# Mutating a minibinder against a Fido domain-containing protein

The target was a Fido domain-containing protein from Pseudomonadota, or possibly one domain of it.

Target sequence: MPNPAKVPLLMTDFISWLNGGKNIHPVELAEEAHYRLITIHPFSDGNGRTARLLMNLILIIEGYPPAIIRPQERLPYITSLETAQLGGSKEKYQKIIYNAANRSLDIYLKAIMGKEPSDIEKSERLMKIGELAKAVNENVSTIRFWTKAGLLEIADITDSNYQLYSKEALERCKKIQQLKKQRLTINEIKDKL

Starting binder sequence: SSEEDAELYNEKAEELKEAVKNGDLEAAIKAFLLAVFLFQKMAGEYETFEEFEEEFEEEILNR

In silico complex, binder last:
Amino acid sequence: MPNPAKVPLLMTDFISWLNGGKNIHPVELAEEAHYRLITIHPFSDGNGRTARLLMNLILIIEGYPPAIIRPQERLPYITSLETAQLGGSKEKYQKIIYNAANRSLDIYLKAIMGKEPSDIEKSERLMKIGELAKAVNENVSTIRFWTKAGLLEIADITDSNYQLYSKEALERCKKIQQLKKQRLTINEIKDKL
Amino acid sequence: SSEEDAELYNEKAEELKEAVKNGDLEAAIKAFLLAVFLFQKMAGEYETFEEFEEEFEEEILNR
Repeated sequence: MPNPAKVPLLMTDFISWLNGGKNIHPVELAEEAHYRLITIHPFSDGNGRTARLLMNLILIIEGYPPAIIRPQERLPYITSLETAQLGGSKEKYQKIIYNAANRSLDIYLKAIMGKEPSDIEKSERLMKIGELAKAVNENVSTIRFWTKAGLLEIADITDSNYQLYSKEALERCKKIQQLKKQRLTINEIKDKL
Repeated sequence: SSEEDAELYNEKAEELKEAVKNGDLEAAIKAFLLAVFLFQKMAGEYETFEEFEEEFEEEILNR
């Protein structure tokens, strides 16, 4: 917990960062804003709740559904934050946030489509990121973004560090594209991709 | 239906974006709470706004 005398300056710097840094993916921005606020610890109580509210405000404004930490996820979530704040890896904390966001996207997709995903073809043919991007007519940067956001899972990584995707990832890309076309979560006008 | 809830959620999400753009704090808070409620209703966590509001107030107002 930071020195209370430094909290006003830390909050000023945080707000400046939040208002200025727009080259970050919205889910990453929301996650980082959550982490920074809780680390500054500006309040005597309610810092975790406030940080989650801010994260979800950012998500909704940027066209993503809110990420909800369920009661049974609360202890792993707190533990992962403590580990990161003590100088450990942020990876477990980030995975919890990204999995919550991915779960929310699945809930939203089911609501607007009204159906369960059909069985995915079982022929395991893994694709490099460029092959996946081409197959769904997206830029590689878009596929990388969806992967970082937890919307896509990497099936394998080659010895040369190429990320490989399954047919399941291809179908998930199609669902993400359909959501973007319908503009149901983001209400954004999109250029043709 | 969950499709109807998704449409209402989208409406409140757009209202939130507009309220933030206009600096209308009261409208922003209202739209945000409704958007979160509607999404959690789609998730099956709540059926009525009153249930959500009680837990939201308890989460925020109680320590």

All structures and binding outcomes described here were predicted by computation, and none was measured in an assay.

## Helix 2 and the loop that follows it

When E7G/F39V was introduced, the predicted complex was weaker, and the starting design remained the parent sequence. In binder helix 2, Phe39 had lain against target Pro65, Pro66, Ser104, Ile107 and Tyr108. The shorter valine reached only Pro66, Ile68 and Ser104, and binder Tyr9 lost its hydrogen bond to the backbone of target Tyr64. Position 7 in helix 1 had no lasting contact either way, although glycine can destabilize a helix, so either mutation could have contributed.

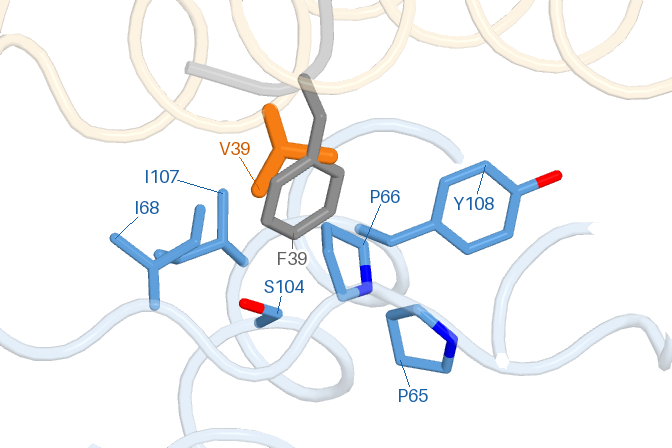
F39V beside target Pro66, Ile68, Ser104 and Ile107, with the old side chain gray, the new one orange and target residues blue. The close-ups each come from a single predicted structure, whose polar contacts are dashed; some don't hold up in repeat predictions, and the text doesn't count them.

E45Q was likely an improvement in predicted binding, and this mutant became the parent sequence. Glu45, in the binder loop after helix 2, had only grazed target Arg70, whereas Gln45 rested against target Arg125. Binder Ser2 also gained hydrogen bonds to target Glu116. Glutamine keeps glutamate's length and can donate hydrogen bonds, but the contacts did not explain why losing a negative charge near arginines was favored.

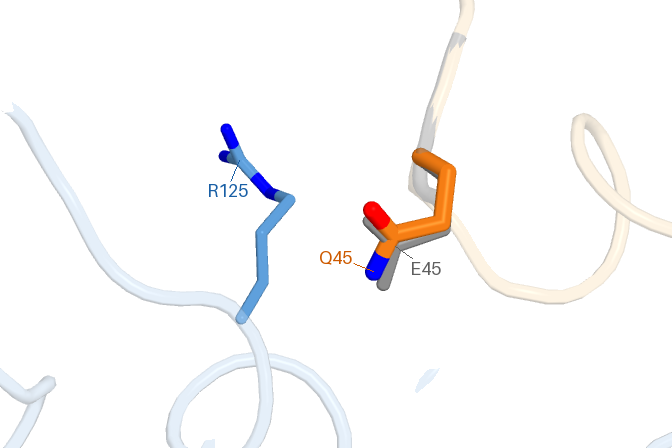
E45Q beside target Arg125, with the old binder laid onto the new pose.

With A13G/F39H, computed binding came out weaker than for the parent sequence, which was kept. Binder His39 retained most of the phenylalanine's neighbors and hydrogen-bonded to the backbone of target Ser104, but lost target Ile68. Position 13 in binder helix 1 only brushed target Ile60 before and after. A more polar ring on a largely nonpolar patch, or a flexible glycine within a helix, might have outweighed the new bonding.

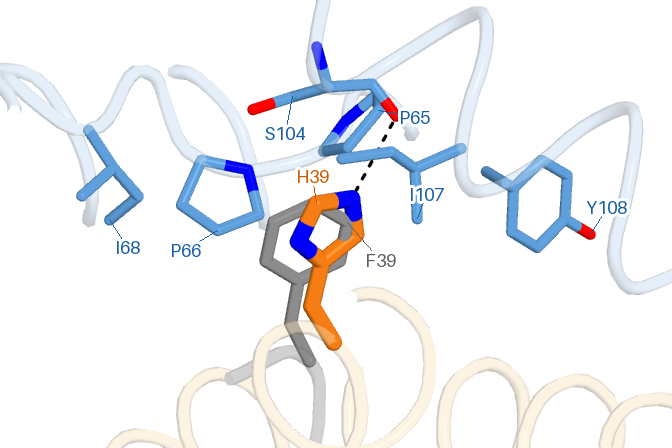
F39H among target Pro65, Pro66, Ile68, Ser104 and Ile107.

## Helix 1 and the target's hydrophobic face

When Y9W/L16F/F56L was introduced, the complex was predicted to be far weaker, and the mutant was dropped. In binder helix 1, Tyr9 had leaned on target Pro66 and Tyr108, and Leu16 on target Leu57, Ile60 and Ile61. Binder Phe56 in helix 3 had no persistent partner in this parent. The mutant could not be placed reliably on the target, so crowding by the larger helix 1 side chains remained only a guess.

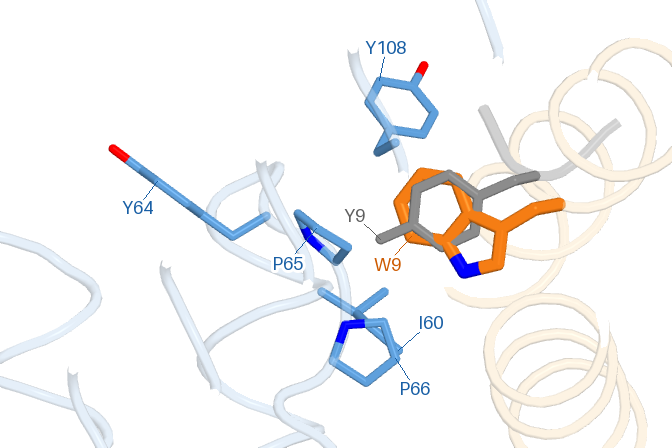
Y9W near target Tyr64, Pro65, Pro66 and Tyr108.

K17R/F39A was likely a large setback for modelled binding and was not carried forward. Arg17 in binder helix 1 kept the lysine's contact with target Ile61 and added a hydrogen bond to the backbone of target Ile60. Binder Ala39, however, touched only Pro66 of the target patch that the ring had covered, and binder Asn10 let go of target Tyr108. Lost nonpolar coverage seemed the likelier cause, though the two mutations were not separated here.

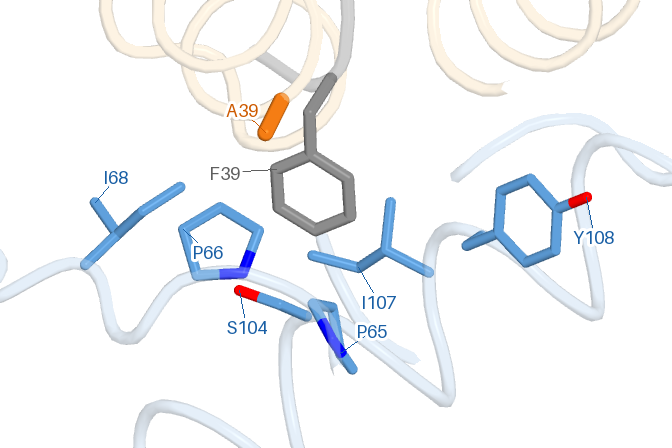
F39A facing target Pro65, Pro66, Ile68, Ser104 and Ile107.

With L16M, predicted binding came out weaker than for the parent sequence, so leucine stayed. Methionine met the same target residues, Leu57, Ile60 and Ile61, but elsewhere binder Ala6 lost target Ala111 and binder Val20 lost target Ile61. Branched leucine may have fitted this aliphatic surface more snugly than a longer, more flexible side chain of similar hydrophobicity.

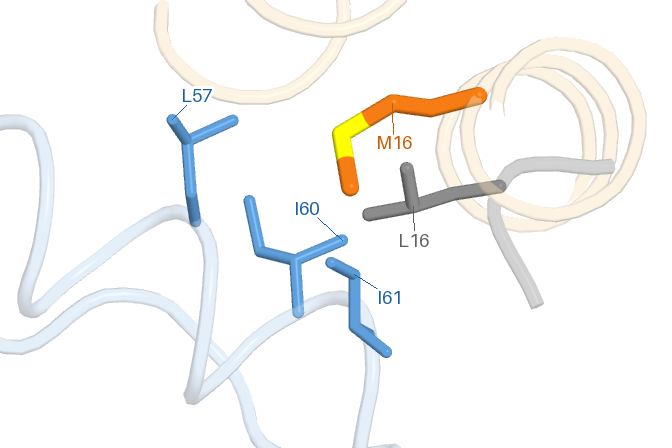
L16M against target Leu57, Ile60 and Ile61.

When F39V was introduced alone, the modelled complex was far weaker, and the parent sequence stood. Binder Val39 held target Pro66 and Ser104 but gave up Pro65, Ile68 and Ile107. The binder shifted on the target, and its Ser2 lost hydrogen bonds to target Lys115 and Glu116. This mutant isolated the cost at position 39, where valine probably offered too little surface, besides being a poor helix former.

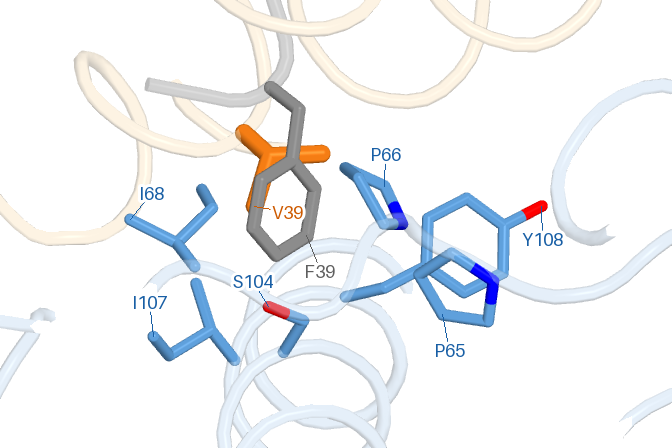
F39V among target Pro65, Pro66, Ile68, Ser104 and Ile107.

## The surface around target Pro66 and Tyr108

N10P/A13G/V36M was likely a gain in predicted binding, and all three mutations joined E45Q in the parent sequence. In binder helix 2, Val36 had scarcely reached target Ile60, while Met36 lay against both Ile60 and Pro66, plausibly filling nonpolar space between them. Binder Pro10 gave up the asparagine's hydrogen bond to target Tyr108, but the backbone of binder Ala6 bonded to that tyrosine instead. Binder Gly13 only skimmed target Ile60 and Ile61. Proline and glycine usually disturb helices and may have let helix 1 settle differently, but no single mutation could be credited.

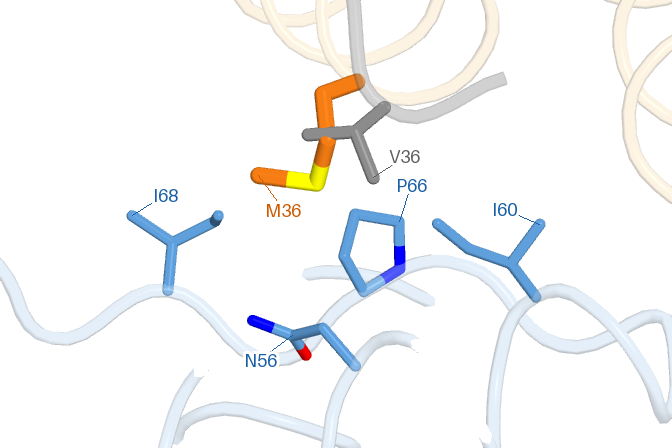
V36M near target Asn56, Ile60, Pro66 and Ile68.

With E3K/F39H/Q40L, computed binding came out about equal to that of the parent sequence, which was retained. Binder His39 hydrogen-bonded to target Ser104 and kept Pro66 and Ile107, while losing Pro65 and Ile68. Binder position 3 traded target Gly114 for glancing contact with Ala111 and Ile112, and binder Leu40 lost the glutamine's faint touch on target Ile68. Histidine thus seemed tolerable in this combination, perhaps because it still supplied a flat ring.

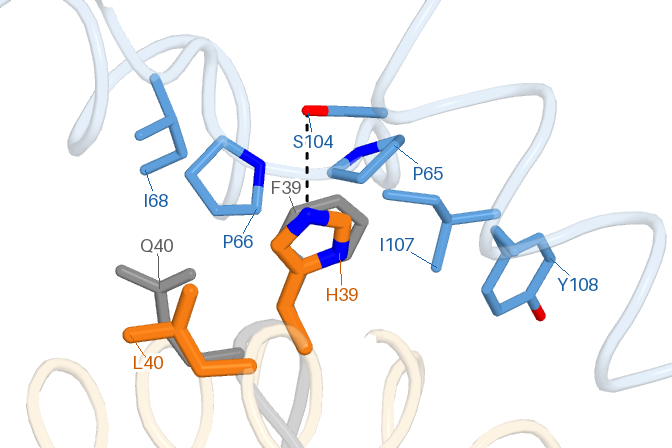
F39H/Q40L beside target Pro66, Ile68, Ser104 and Ile107.

When F39A was introduced by itself, the predicted complex was weaker, so Phe39 stayed. Alanine again reached only target Pro66, and binder Ala43 lost target Ile107, although binder Met36 picked up target Asn56. Removing the ring was therefore costly even without K17R, presumably because a methyl group left much of the patch uncovered.

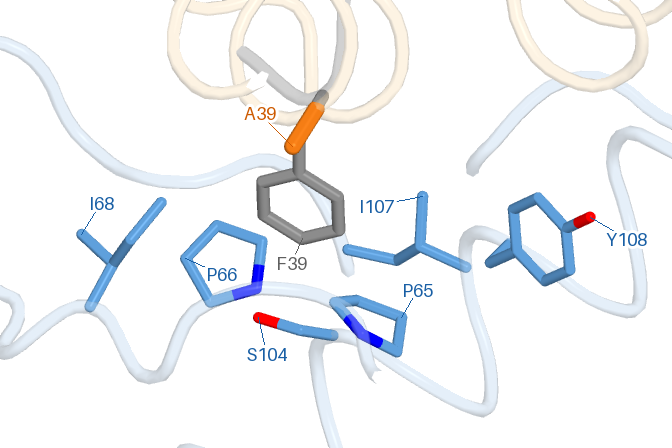
F39A opposite target Pro66, Ile68, Ser104 and Ile107.

A6K/F32Y/E51P was likely a setback for computed binding and was discarded. Binder Lys6 bonded to the backbone of target Ala111 but lost the alanine's hold on target Tyr108. Tyr32 in binder helix 2 kept the phenylalanine's contacts with target Leu53, Asn56, Leu57 and Ile60, adding a hydrogen bond to the Leu53 backbone. In helix 3, Pro51 removed a salt bridge to target Arg125, along with a like-charge approach to target Glu131. The new hydrogen bonds apparently did not repay the losses, and proline may also have strained the helix.

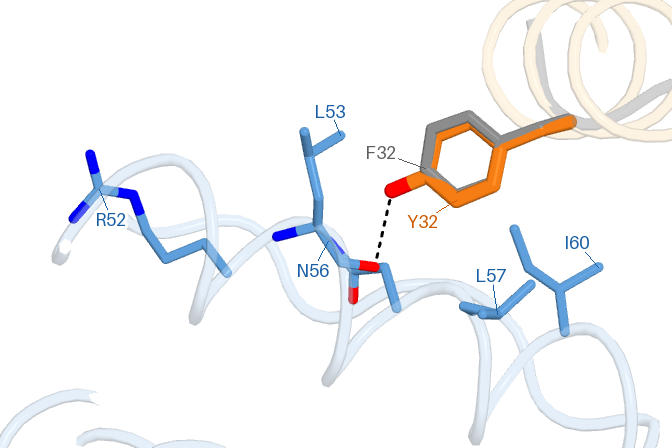
F32Y alongside target Leu53, Asn56, Leu57 and Ile60.

With F39N/Y46E, predicted binding came out far weaker than for the parent sequence, and neither mutation was kept. Small, polar Asn39 touched only target Pro66. In the binder loop, Tyr46 had lightly brushed target Arg125, and Glu46 found no stable partner despite its complementary charge. Binder Gln45 and Glu51 also lost their links to Arg125, suggesting that both the nonpolar patch and the loop region had suffered.

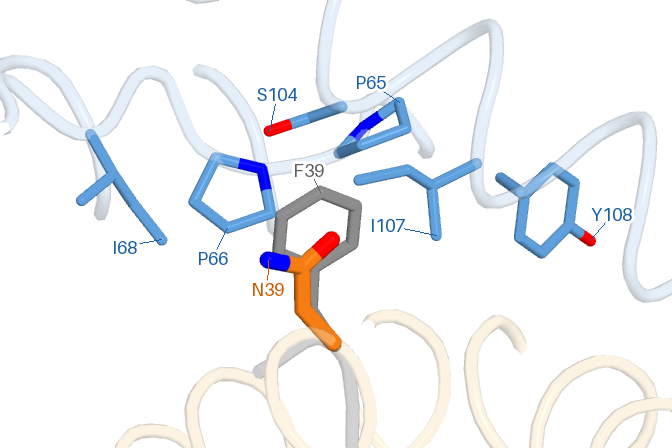
F39N facing target Pro65, Pro66, Ile68, Ser104 and Ile107.

## The binder's N-terminus and helix 3

When E3K/E55D was introduced, the modelled complex was tighter, and this mutant became the parent sequence. Binder position 3 rested on target Gly114 both before and after. In helix 3, Glu55 had hardly reached target Lys128, whereas Asp55 formed salt bridges with target Arg125 and Lys128, though it sat near the like-charged target Glu131. Binder Glu51 moved away from Arg125 and Glu131, while binder Asn62 and Arg63 gained contacts with target Ser160 and Arg49, respectively. The shorter acid may have placed its charge better, but it was never tried alone.

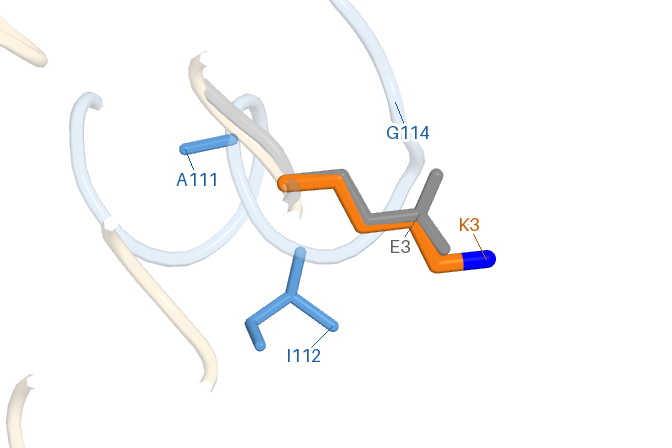
E3K near target Ala111, Ile112 and Gly114.

S2N was likely a wash for predicted binding, and serine was retained. At the start of binder helix 1, Asn2 still touched target Ala111 but lacked the serine's hydrogen bonds to target Glu116. Binder Glu58 also lost its salt bridge to target Lys128. Such polar links may have been worth little, since water competes for them.

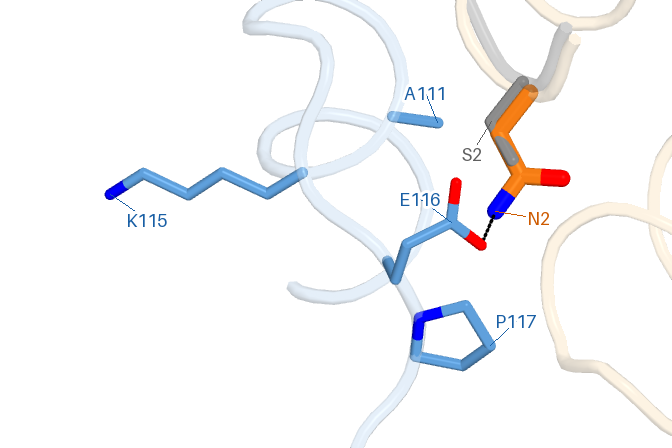
S2N beside target Ala111, Lys115, Glu116 and Pro117.

With L16Y/D55Y, modelled binding came out weaker than for the parent sequence, which stayed in place. Binder Tyr16 kept target Leu57 and Ile61 but lost Ile60. Binder Tyr55 merely grazed target Lys128, without the aspartate's salt bridges to that lysine and Arg125. Either a poorer fit on the aliphatic surface or the missing negative charge could have accounted for the result.

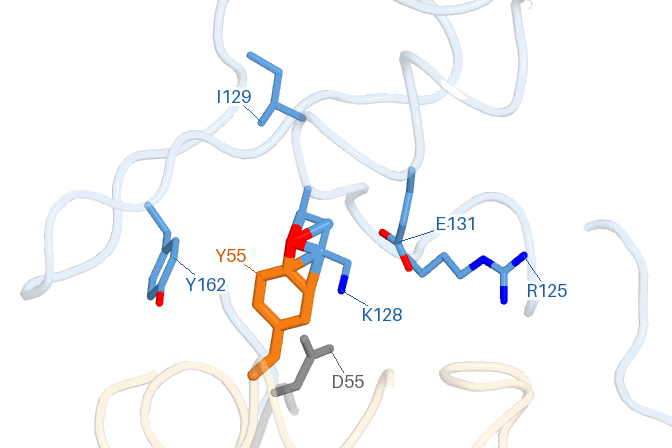
D55Y near target Arg125, Lys128 and Glu131.

When S2E/M36V was introduced, the predicted complex was weaker, and the mutant was set aside. Binder Glu2 kept target Ala111 but lost the hydrogen bonds to target Glu116, which it may have repelled. Back at valine, binder position 36 lost target Pro66 and only just reached Ile60. The binder changed position, its Phe39 losing target Ile68 and its Asp55 losing the bridge to target Lys128. The cost could not be assigned to either mutation alone.

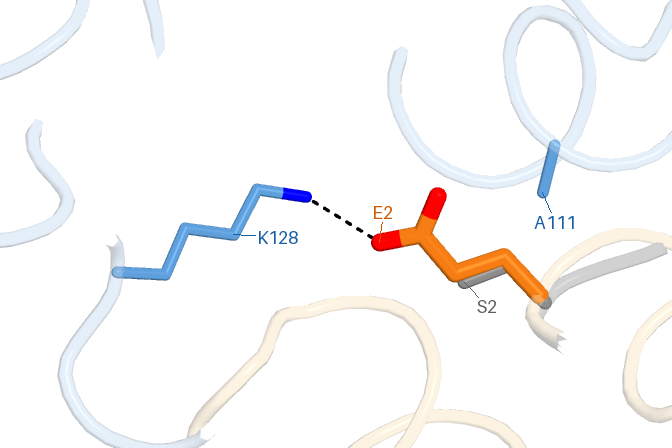
S2E with target Ala111 and Lys128, the old binder laid onto the new pose.

## The interface as a whole

The best design carried E3K/N10P/A13G/V36M/E45Q/E55D. It was predicted to bind far better than the starting design, and its interface was modelled with confidence.

Final binder sequence: SSKEDAELYPEKGEELKEAVKNGDLEAAIKAFLLAMFLFQKMAGQYETFEEFEEDFEEEILNR

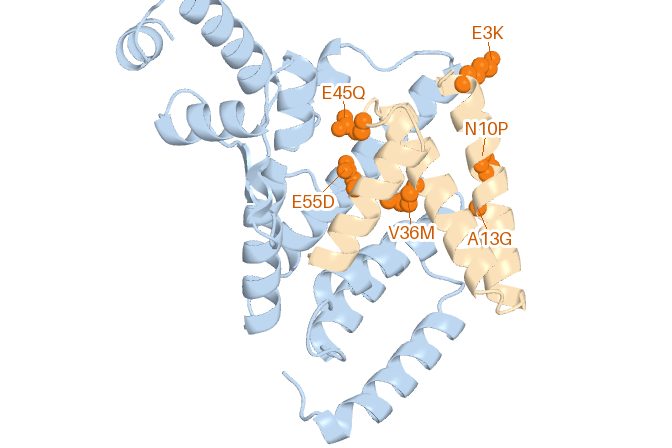
The whole final complex, with the target pale blue, the binder pale orange and side chains that differ from the start as orange spheres.

The predictions favored a closely fitted nonpolar center. Binder position 39 was best served by phenylalanine, spanning target Pro65, Pro66, Ile68, Ser104 and Ile107, and position 16 by leucine, against target Leu57, Ile60 and Ile61. Around them, the favored binder had aromatic Tyr9 and Phe32, a small Ala6 beside target Tyr108, and a long nonpolar Met36 reaching target Ile60 and Pro66, although these positions were only varied alongside others.

Toward the edge, the predictions favored neutral glutamine over glutamate at binder position 45 and, less certainly, a short acid at position 55 facing target Arg125 and Lys128. Binder position 2 accepted either serine or asparagine. The predictions argued against small or non-aromatic replacements for Phe39, with histidine at best tolerated, and against methionine at position 16. Aromatic residues at position 16 appeared only in combinations predicted to bind more weakly. Mutants that gained a hydrogen bond while giving up nonpolar coverage at position 39 never came out ahead.